Mutations in a minibinder against a gammaproteobacterial surface antigen domain

The starting design was a 66-residue minibinder that laid its N-terminal loop and two helices against a surface antigen domain-containing protein from Gammaproteobacteria. All structures and binding outcomes described here were computed, not measured.

Starting design: NNAQGQDALSISPEQLLIDKEEFFMYIIRFNIKDWKSEIKKFAKNYKLSDKKYKELVKEFEKFRKA

Target: MKKSFLLLSLFSLVSCSSQYQKPAQIKSQPESMVIHTNHEKGVASIISNEALESFNTKYAKASKNKAFAQSLSGAWNWRSNRTSIEHAKTSALIACQRHNKKSEYIYPCKIIHINDAWVD

Predicted complex (target, then binder):
């Protein structure tokens, strides 16, 4: 019984049963990317394959100050070459929120990486 | 879609407007006291002229009153 029959049920099982934030170890391909694996942070925390590709091929190479934001809704964005860490964080959050207008109240954008460090 | 990260050395006018709005919100959120100096840093990052810097100062003054 995989979630696929619940494509529409991605809505998820309200029940946590399923899964998610309990560090169980539920893994499926893209959806597993949001399962917090053995490490509470790192690339495994990135919300989608598209976000991960952008992180690895663009954000990682970008100039400081930089920050990466995402939401459990699937929205994400990042900003680089900013005048301060606070500027980078603020601009990345706003950029993420532009794609999260309907979901921000329930699933707010959060910073997950700043410069050289993952954020808890 | 939303994959917009960038080093903005030569950015479109549309992206510069977006970056400016984010920057103004940062200044207000953190109540930056020396905000003219911050605007100068922003202008240097985008290689804007001194005339454009002065325009940004006036724009920010209007922004924070709205």
């Amino acid at each position: 019984m995989k979630k696929s029959f619940l494509l529409l049920s991605l809505f998820s099982l309200v029940s946590c049963s399923s899964q998610y934030q309990k560090p169980a170890q539920i893994k499926s391909q893209p959806e597993s990317m949001v399962i917090h694996t053995n490490h509470e942070k790192g690339v495994a925390s990135i919300i989608s394959n598209e976000a991960l590709e952008s992180f690895n091929t663009k954000y990682a190479k970008a100039s400081k100050n930089k920050a990466f934001a995402q939401s459990l809704s699937g929205a994400w964005n990042w900003r680089s070459n900013r005048t301060s860490i606070e500027h980078a964080k603020t601009s990345a959050l706003i950029a993420c929120q532009r794609h999260n207008k309907k979901s921000e109240y329930i699933y707010p954008c959060k910073i997950i990486h700043i410069n050289d460090a993952w954020v808890d | 879609n939303n994959a917009q990260g960038q080093d903005a050395l030569s950015i479109s006018p549309e992206q510069l407007l977006i970056d400016k709005e984010e920057f103004f919100m940062y200044i207000i959120r953190f109540n930056i006291k020396d905000w003219k100096s911050e605007i100068k840093k922003f202008a240097k990052n985008y290689k804007l002229s001194d005339k454009k810097y002065k325009e940004l100062v006036k724009e920010f003054e209007k922004f924070r009153k709205a």

The binder's first helix supplied most of the interface. Its Glu22 formed salt bridges with target Arg79, Arg82 and Arg98, and its Asp19 also paired with target Arg82. Binder Phe23, Met25, Tyr26 and Phe30 covered a target helix bearing Glu86, His87, Thr90 and Ile94. The N-terminal loop ran beside target Trp76, Asn77 and Ser80, while the second helix met the target loop from Asn81 to Thr83. Each variant was made from the best design so far, called the template.

Gln6Tyr, compared with the template, was predicted to reduce affinity for the target. This binder loop position kept its backbone hydrogen bond to target Ser80, and the new ring rested against target Arg79. However, binder Glu22 lost its salt bridge to target Arg82, which may have outweighed the added packing.

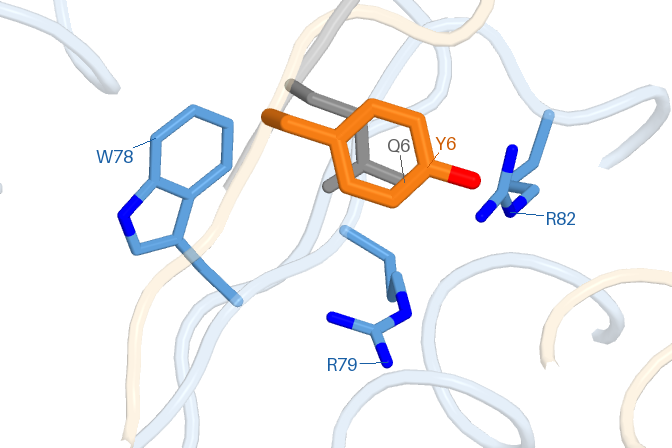
Gln6Tyr near target Trp78, Arg79 and Arg82, with the old side chain in gray, the new one in orange and target residues in blue. In every panel, a dashed line is a polar contact in that particular model; the discussion ignores those that don't recur across predictions.

With Gly5Lys + Phe23Ser + Phe30Arg, modelled binding deteriorated sharply. In the template, Gly5 lay lightly against target Trp78 and Asn77, while Phe23 and Phe30 covered target His87 and Glu86, respectively. The variant could not be placed reliably on the target. Losing aromatic packing and adding positive charge against an arginine-rich site were both plausible causes.

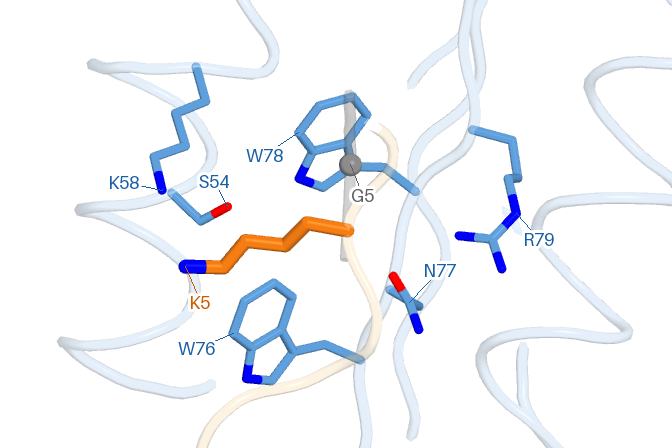
Gly5Lys with target Trp76, Asn77, Trp78 and Arg79.

After Asn1Gln, predicted binding moved neither up nor down, and the template was retained. Neither amide made a lasting contact from the binder's N-terminus, so the extra methylene group probably had little to affect.

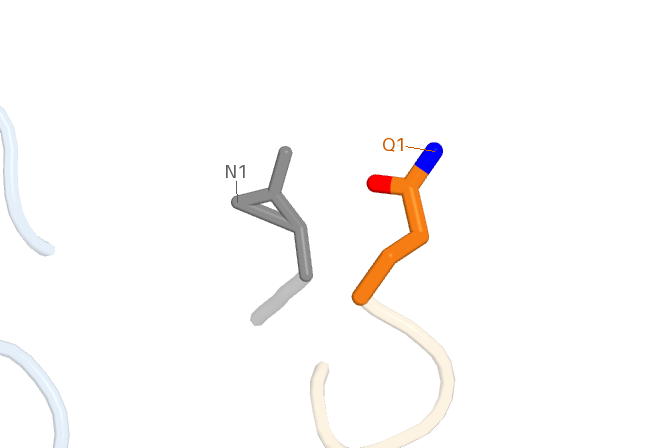
Asn1Gln, with no target residue near enough to draw.

Computed binding strength for Asp7Arg + Phe23Ile + Arg29Gln was lower than for the template. Binder position 7 lost its slight contact with target Ser80 and Asn81. On the first helix, Ile23 still met target His87, Gln29 grazed target Thr90, and Glu22 gained a hydrogen bond to target Ser91. These small changes did not explain the decline, although Arg7 may have been repelled by the target's arginines.

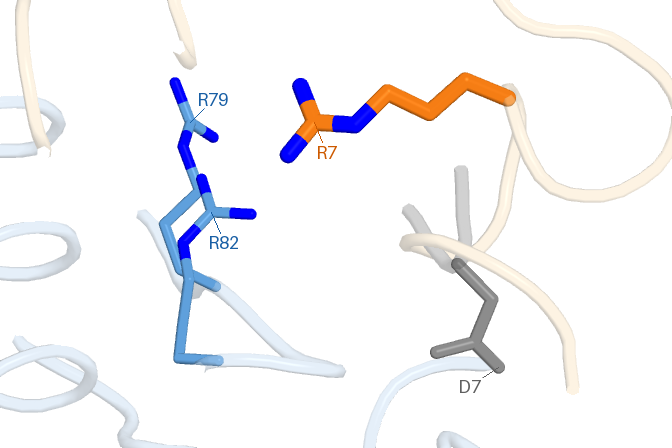
Asp7Arg with target Arg79 and Arg82, the old binder overlaid on the new pose.

Gln6Asn + Glu22Tyr + Glu38Ile hurt predicted binding severely and left no dependable bound structure. Tyrosine could not replace the salt bridges of binder Glu22, nor could isoleucine reproduce the hydrogen bond from Glu38, on the second helix, to target Thr83. Binder Gln6 had bonded through its backbone, which made the lost acids the likelier cause, though the effects were not separated.

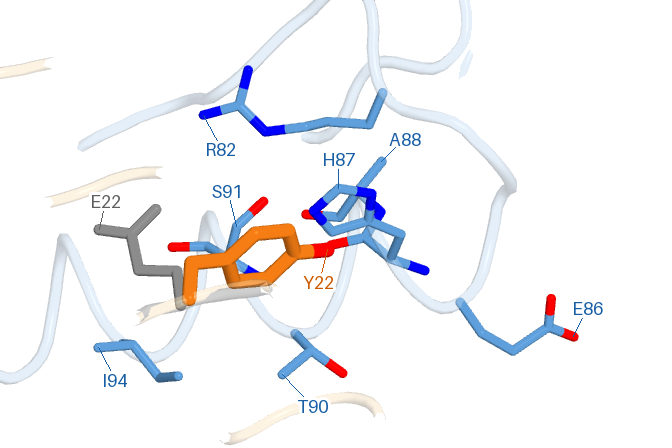
Glu22Tyr overlaid on the earlier pose, near target Arg82, His87, Ser91 and Ile94.

Ala3Pro + Ile18Glu + Lys47Gly was predicted to enhance affinity and became the new template. On the first helix, Ile18 had only brushed target Arg79 and Arg98, whereas Glu18 formed salt bridges with both and added packing and a backbone hydrogen bond with the latter. Binder Asp19 also gained a salt bridge to target Arg79. Pro3 gave up the alanine's contact with target Trp76, and binder loop position 47 had no stable contact before or after. Matching an acid to the arginines probably drove the gain, but Ile18Glu was never tested alone.

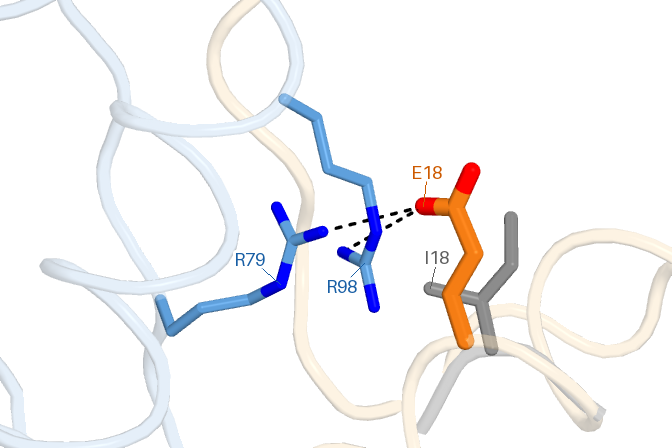
Ile18Glu with target Arg79 and Arg98.

With Ala8Leu, modelled binding held steady, and the mutation was not kept. The alanine in the binder's loop had skimmed target Ser80, Asn81 and Arg82, while leucine settled against that asparagine. A larger hydrocarbon side chain apparently gained little on such a polar surface.

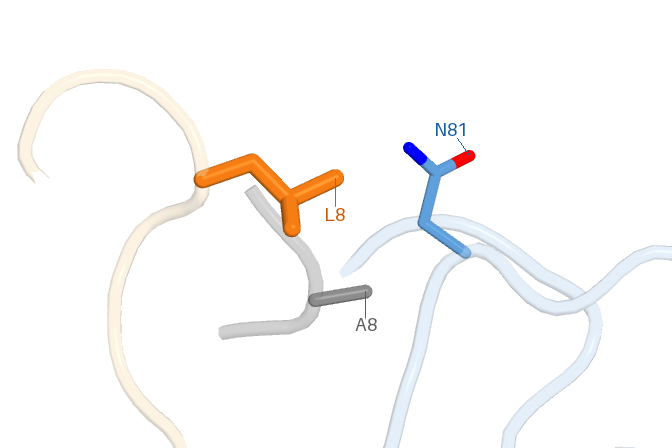
Ala8Leu beside target Asn81, the old binder overlaid on the new pose.

After Ala8Gln + Glu21Gln + Glu22Gln, predicted binding fell steeply, and the binder's position became uncertain. In the template, Glu21 paired with target Arg98, alongside the salt bridges of Glu22. Glutamine has nearly the shape of glutamate but no charge, so the result suggested that charge mattered on this helix. A contribution from the loop mutation could not be excluded.

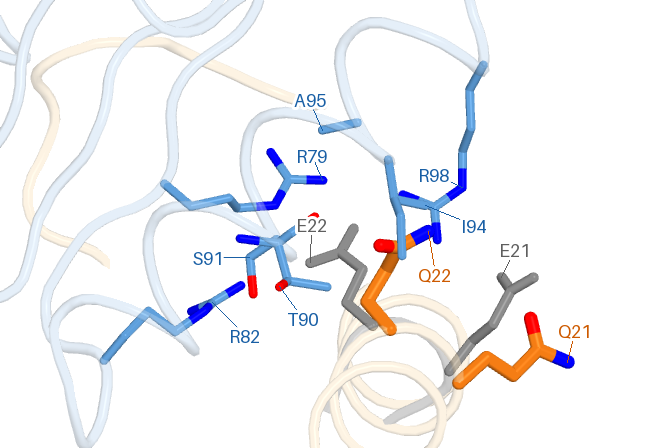
Glu21Gln and Glu22Gln overlaid on the earlier pose, near target Arg79, Arg82, Ile94 and Arg98.

Computed binding strength for Phe42Ile was below that of the template. On the second helix, phenylalanine had only lightly touched target Thr83 and His87, whereas isoleucine packed against the threonine. Hydrogen bonds appeared from the binder's Gln4 backbone to target Asn77 and from binder Glu22 to target Ser91, but binder Asn45 lost its bond to the backbone of target Asn81. The branched side chain may have seated the helix less well.

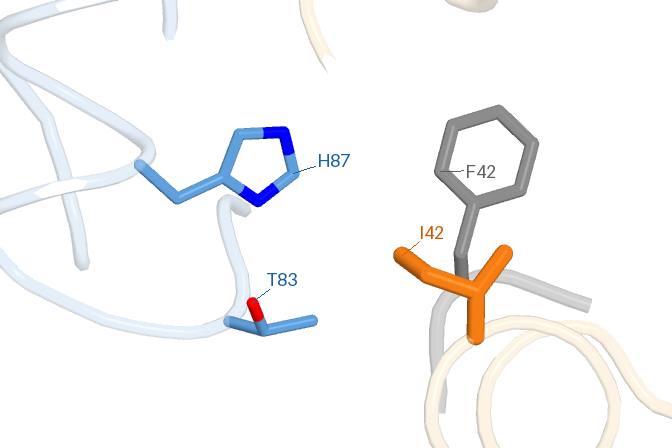
Phe42Ile with target Thr83 and His87.

Tyr46Glu neither helped nor hurt predicted binding and was not adopted. The tyrosine, on the second helix, made only marginal contact with target Arg82 in this template, and glutamate formed a salt bridge there. Binder Phe42 also gained packing against target His87, and binder Asn45 a backbone hydrogen bond to target Asn81. The cost of stripping water from the new charge may have offset these additions.

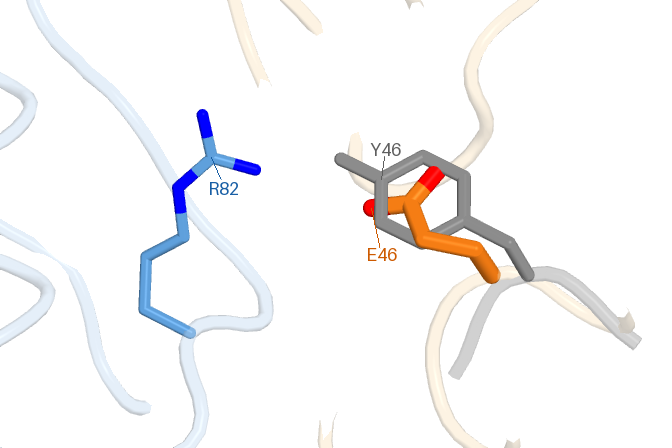
Tyr46Glu beside target Arg82, the old binder overlaid on the new pose.

Asp19Glu + Tyr26Leu + Tyr46Phe was predicted to reduce affinity greatly, with no trustworthy model of the complex. Binder Asp19 had bridged target Arg79 and Arg82, while Tyr26 had hydrogen-bonded to target Ser84 and lain across target Glu86, His87 and Thr90. Losing that ring and hydroxyl, or lengthening the acid, seemed more likely to matter than altering the peripheral Tyr46.

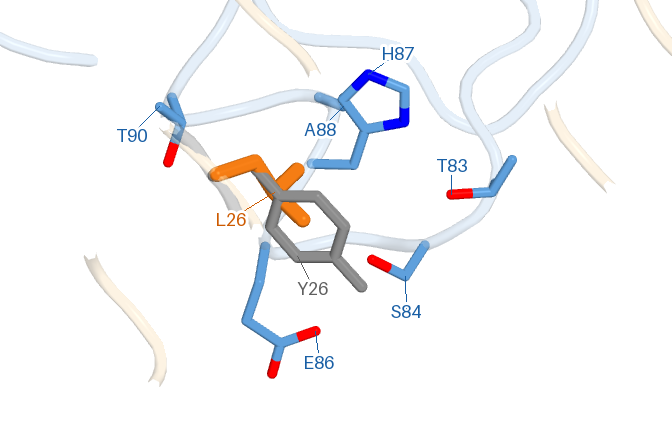
Tyr26Leu overlaid on the earlier pose, near target Ser84, Glu86, His87 and Thr90.

With Tyr46Ser, modelled binding improved, and this variant became the template. Serine gave up the tyrosine's faint contact with target Arg82 and made no stable contact of its own. Binder Phe42 gained packing against target His87, and binder Asn45 a backbone hydrogen bond to target Asn81. The same gains had accompanied Tyr46Glu without benefit, so the contacts alone did not explain the improvement.

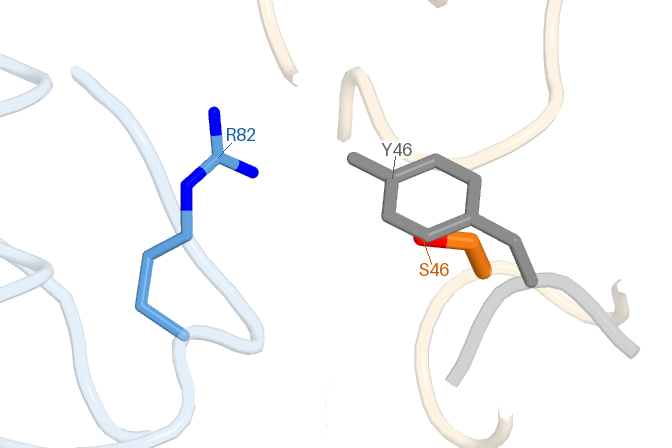
Tyr46Ser with target Arg82.

After Lys41Ile, predicted binding moved downward. Both side chains rested on target Thr83 from the second helix, and the contact that disappeared lay elsewhere, between binder Gln4 and target His99. Flexible lysine may suit this polar edge better than isoleucine, but the local contacts offered no clear reason.

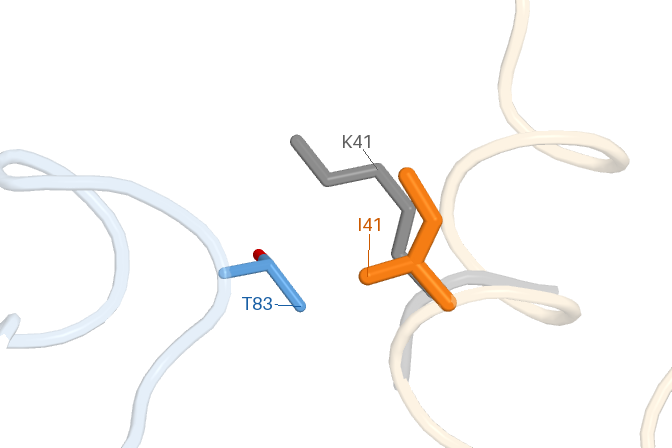
Lys41Ile beside target Thr83.

Computed binding strength for Leu9Phe + Glu21His + Glu22Trp was far lower than for the template, and no reliable binding mode emerged. Leu9, in the binder's loop, had lain against target Asn81 and Arg82, while the glutamates had engaged the target's arginines. Bulky rings in place of these acids probably removed charge pairing and crowded the site, although no single mutation could be blamed.

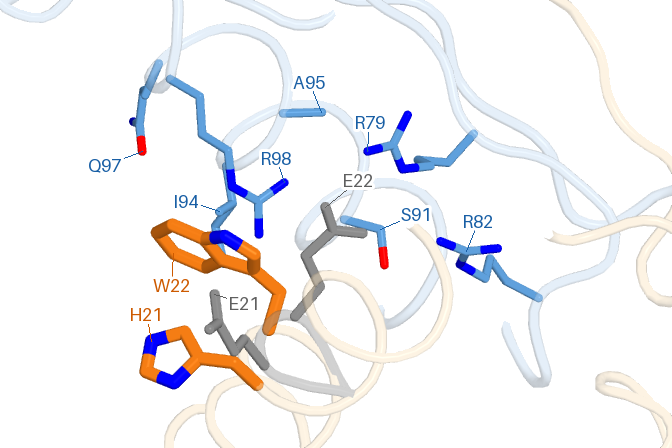
Glu21His and Glu22Trp overlaid on the earlier pose, near target Arg79, Arg82, Ile94 and Arg98.

Phe23Leu left predicted binding about the same and was not carried forward. Leucine preserved the first helix's packing against target His87, although binder Phe42 lost its contact with that residue. An aromatic ring therefore seemed dispensable at binder position 23 when a suitable hydrophobic side chain took its place.

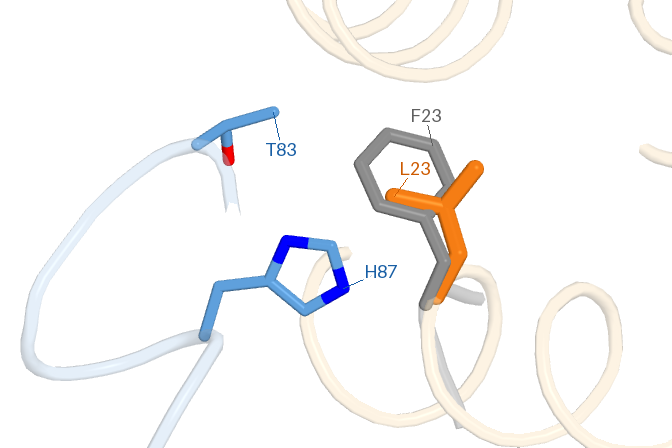
Phe23Leu with target Thr83 and His87.

Gln4Ile + Gly5Arg + Phe23Tyr was predicted to reduce affinity sharply. Ile4 lost the glutamine's packing against target Trp76 and His99. Arg5 leaned on target Arg79 but lacked the glycine's backbone hydrogen bonds to target Asn77 and Trp78. Tyr23 still met target His87, yet the binder shifted, separating its Glu38 and Lys41 from target Thr83 and its Phe42 from target His87. Either the disturbed loop or the added hydroxyl could have prompted the movement.

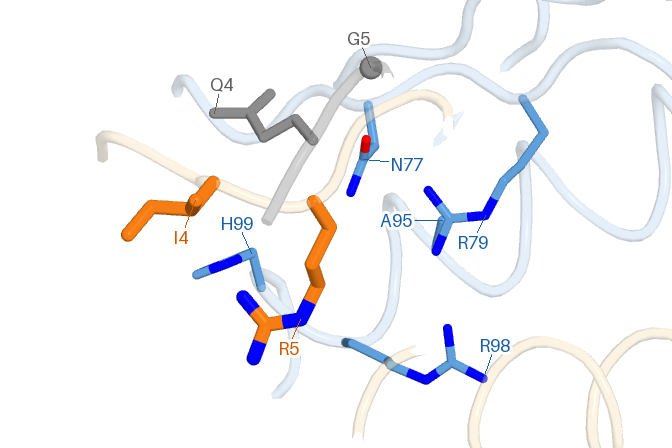
Gln4Ile and Gly5Arg near target Asn77, Arg79, Arg98 and His99, the old binder overlaid on the new pose.

The best design overall carried Ala3Pro + Ile18Glu + Tyr46Ser + Lys47Gly. It was predicted to bind better than the starting design, and its interface was modelled with confidence.

Final design: NNPQGQDALSISPEQLLEDKEEFFMYIIRFNIKDWKSEIKKFAKNSGLSDKKYKELVKEFEKFRKA

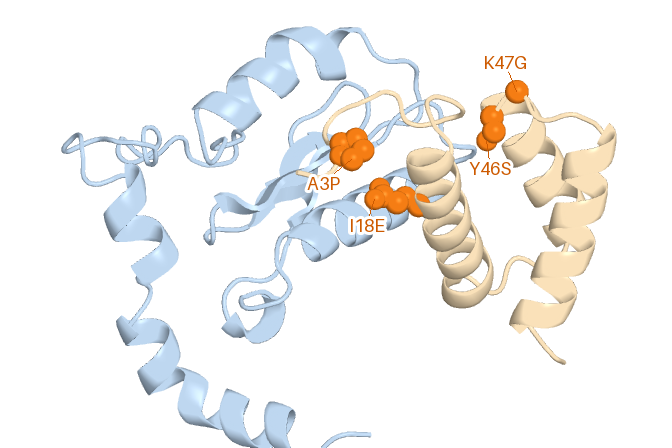
The final complex, with the target in pale blue, the binder in pale orange and side chains that differ from the start as orange spheres.

For this target, the predictions favored an acidic first helix, with binder Glu18, Asp19, Glu21 and Glu22 facing target Arg79, Arg82 and Arg98. Next to these acids, they favored hydrophobic cover for the target helix: phenylalanine or leucine at binder position 23, together with Met25, Phe30 and a hydrogen-bonding Tyr26. Much of this support came from contacts and combined mutations, so individual requirements remained inferences. At the edges, the preferred binder kept Gln4, Gly5 and Gln6 along the target strand, and Glu38, Lys41, Phe42 and Asn45 near the target loop, with a small serine at position 46.

The predictions argued against tyrosine at binder position 6 and isoleucine at 41 or 42. Every combination that replaced binder Glu22 or Tyr26, or added positive charge to the N-terminal loop, also fared worse. Extra contact at the periphery, even a salt bridge, was not enough to raise predicted affinity.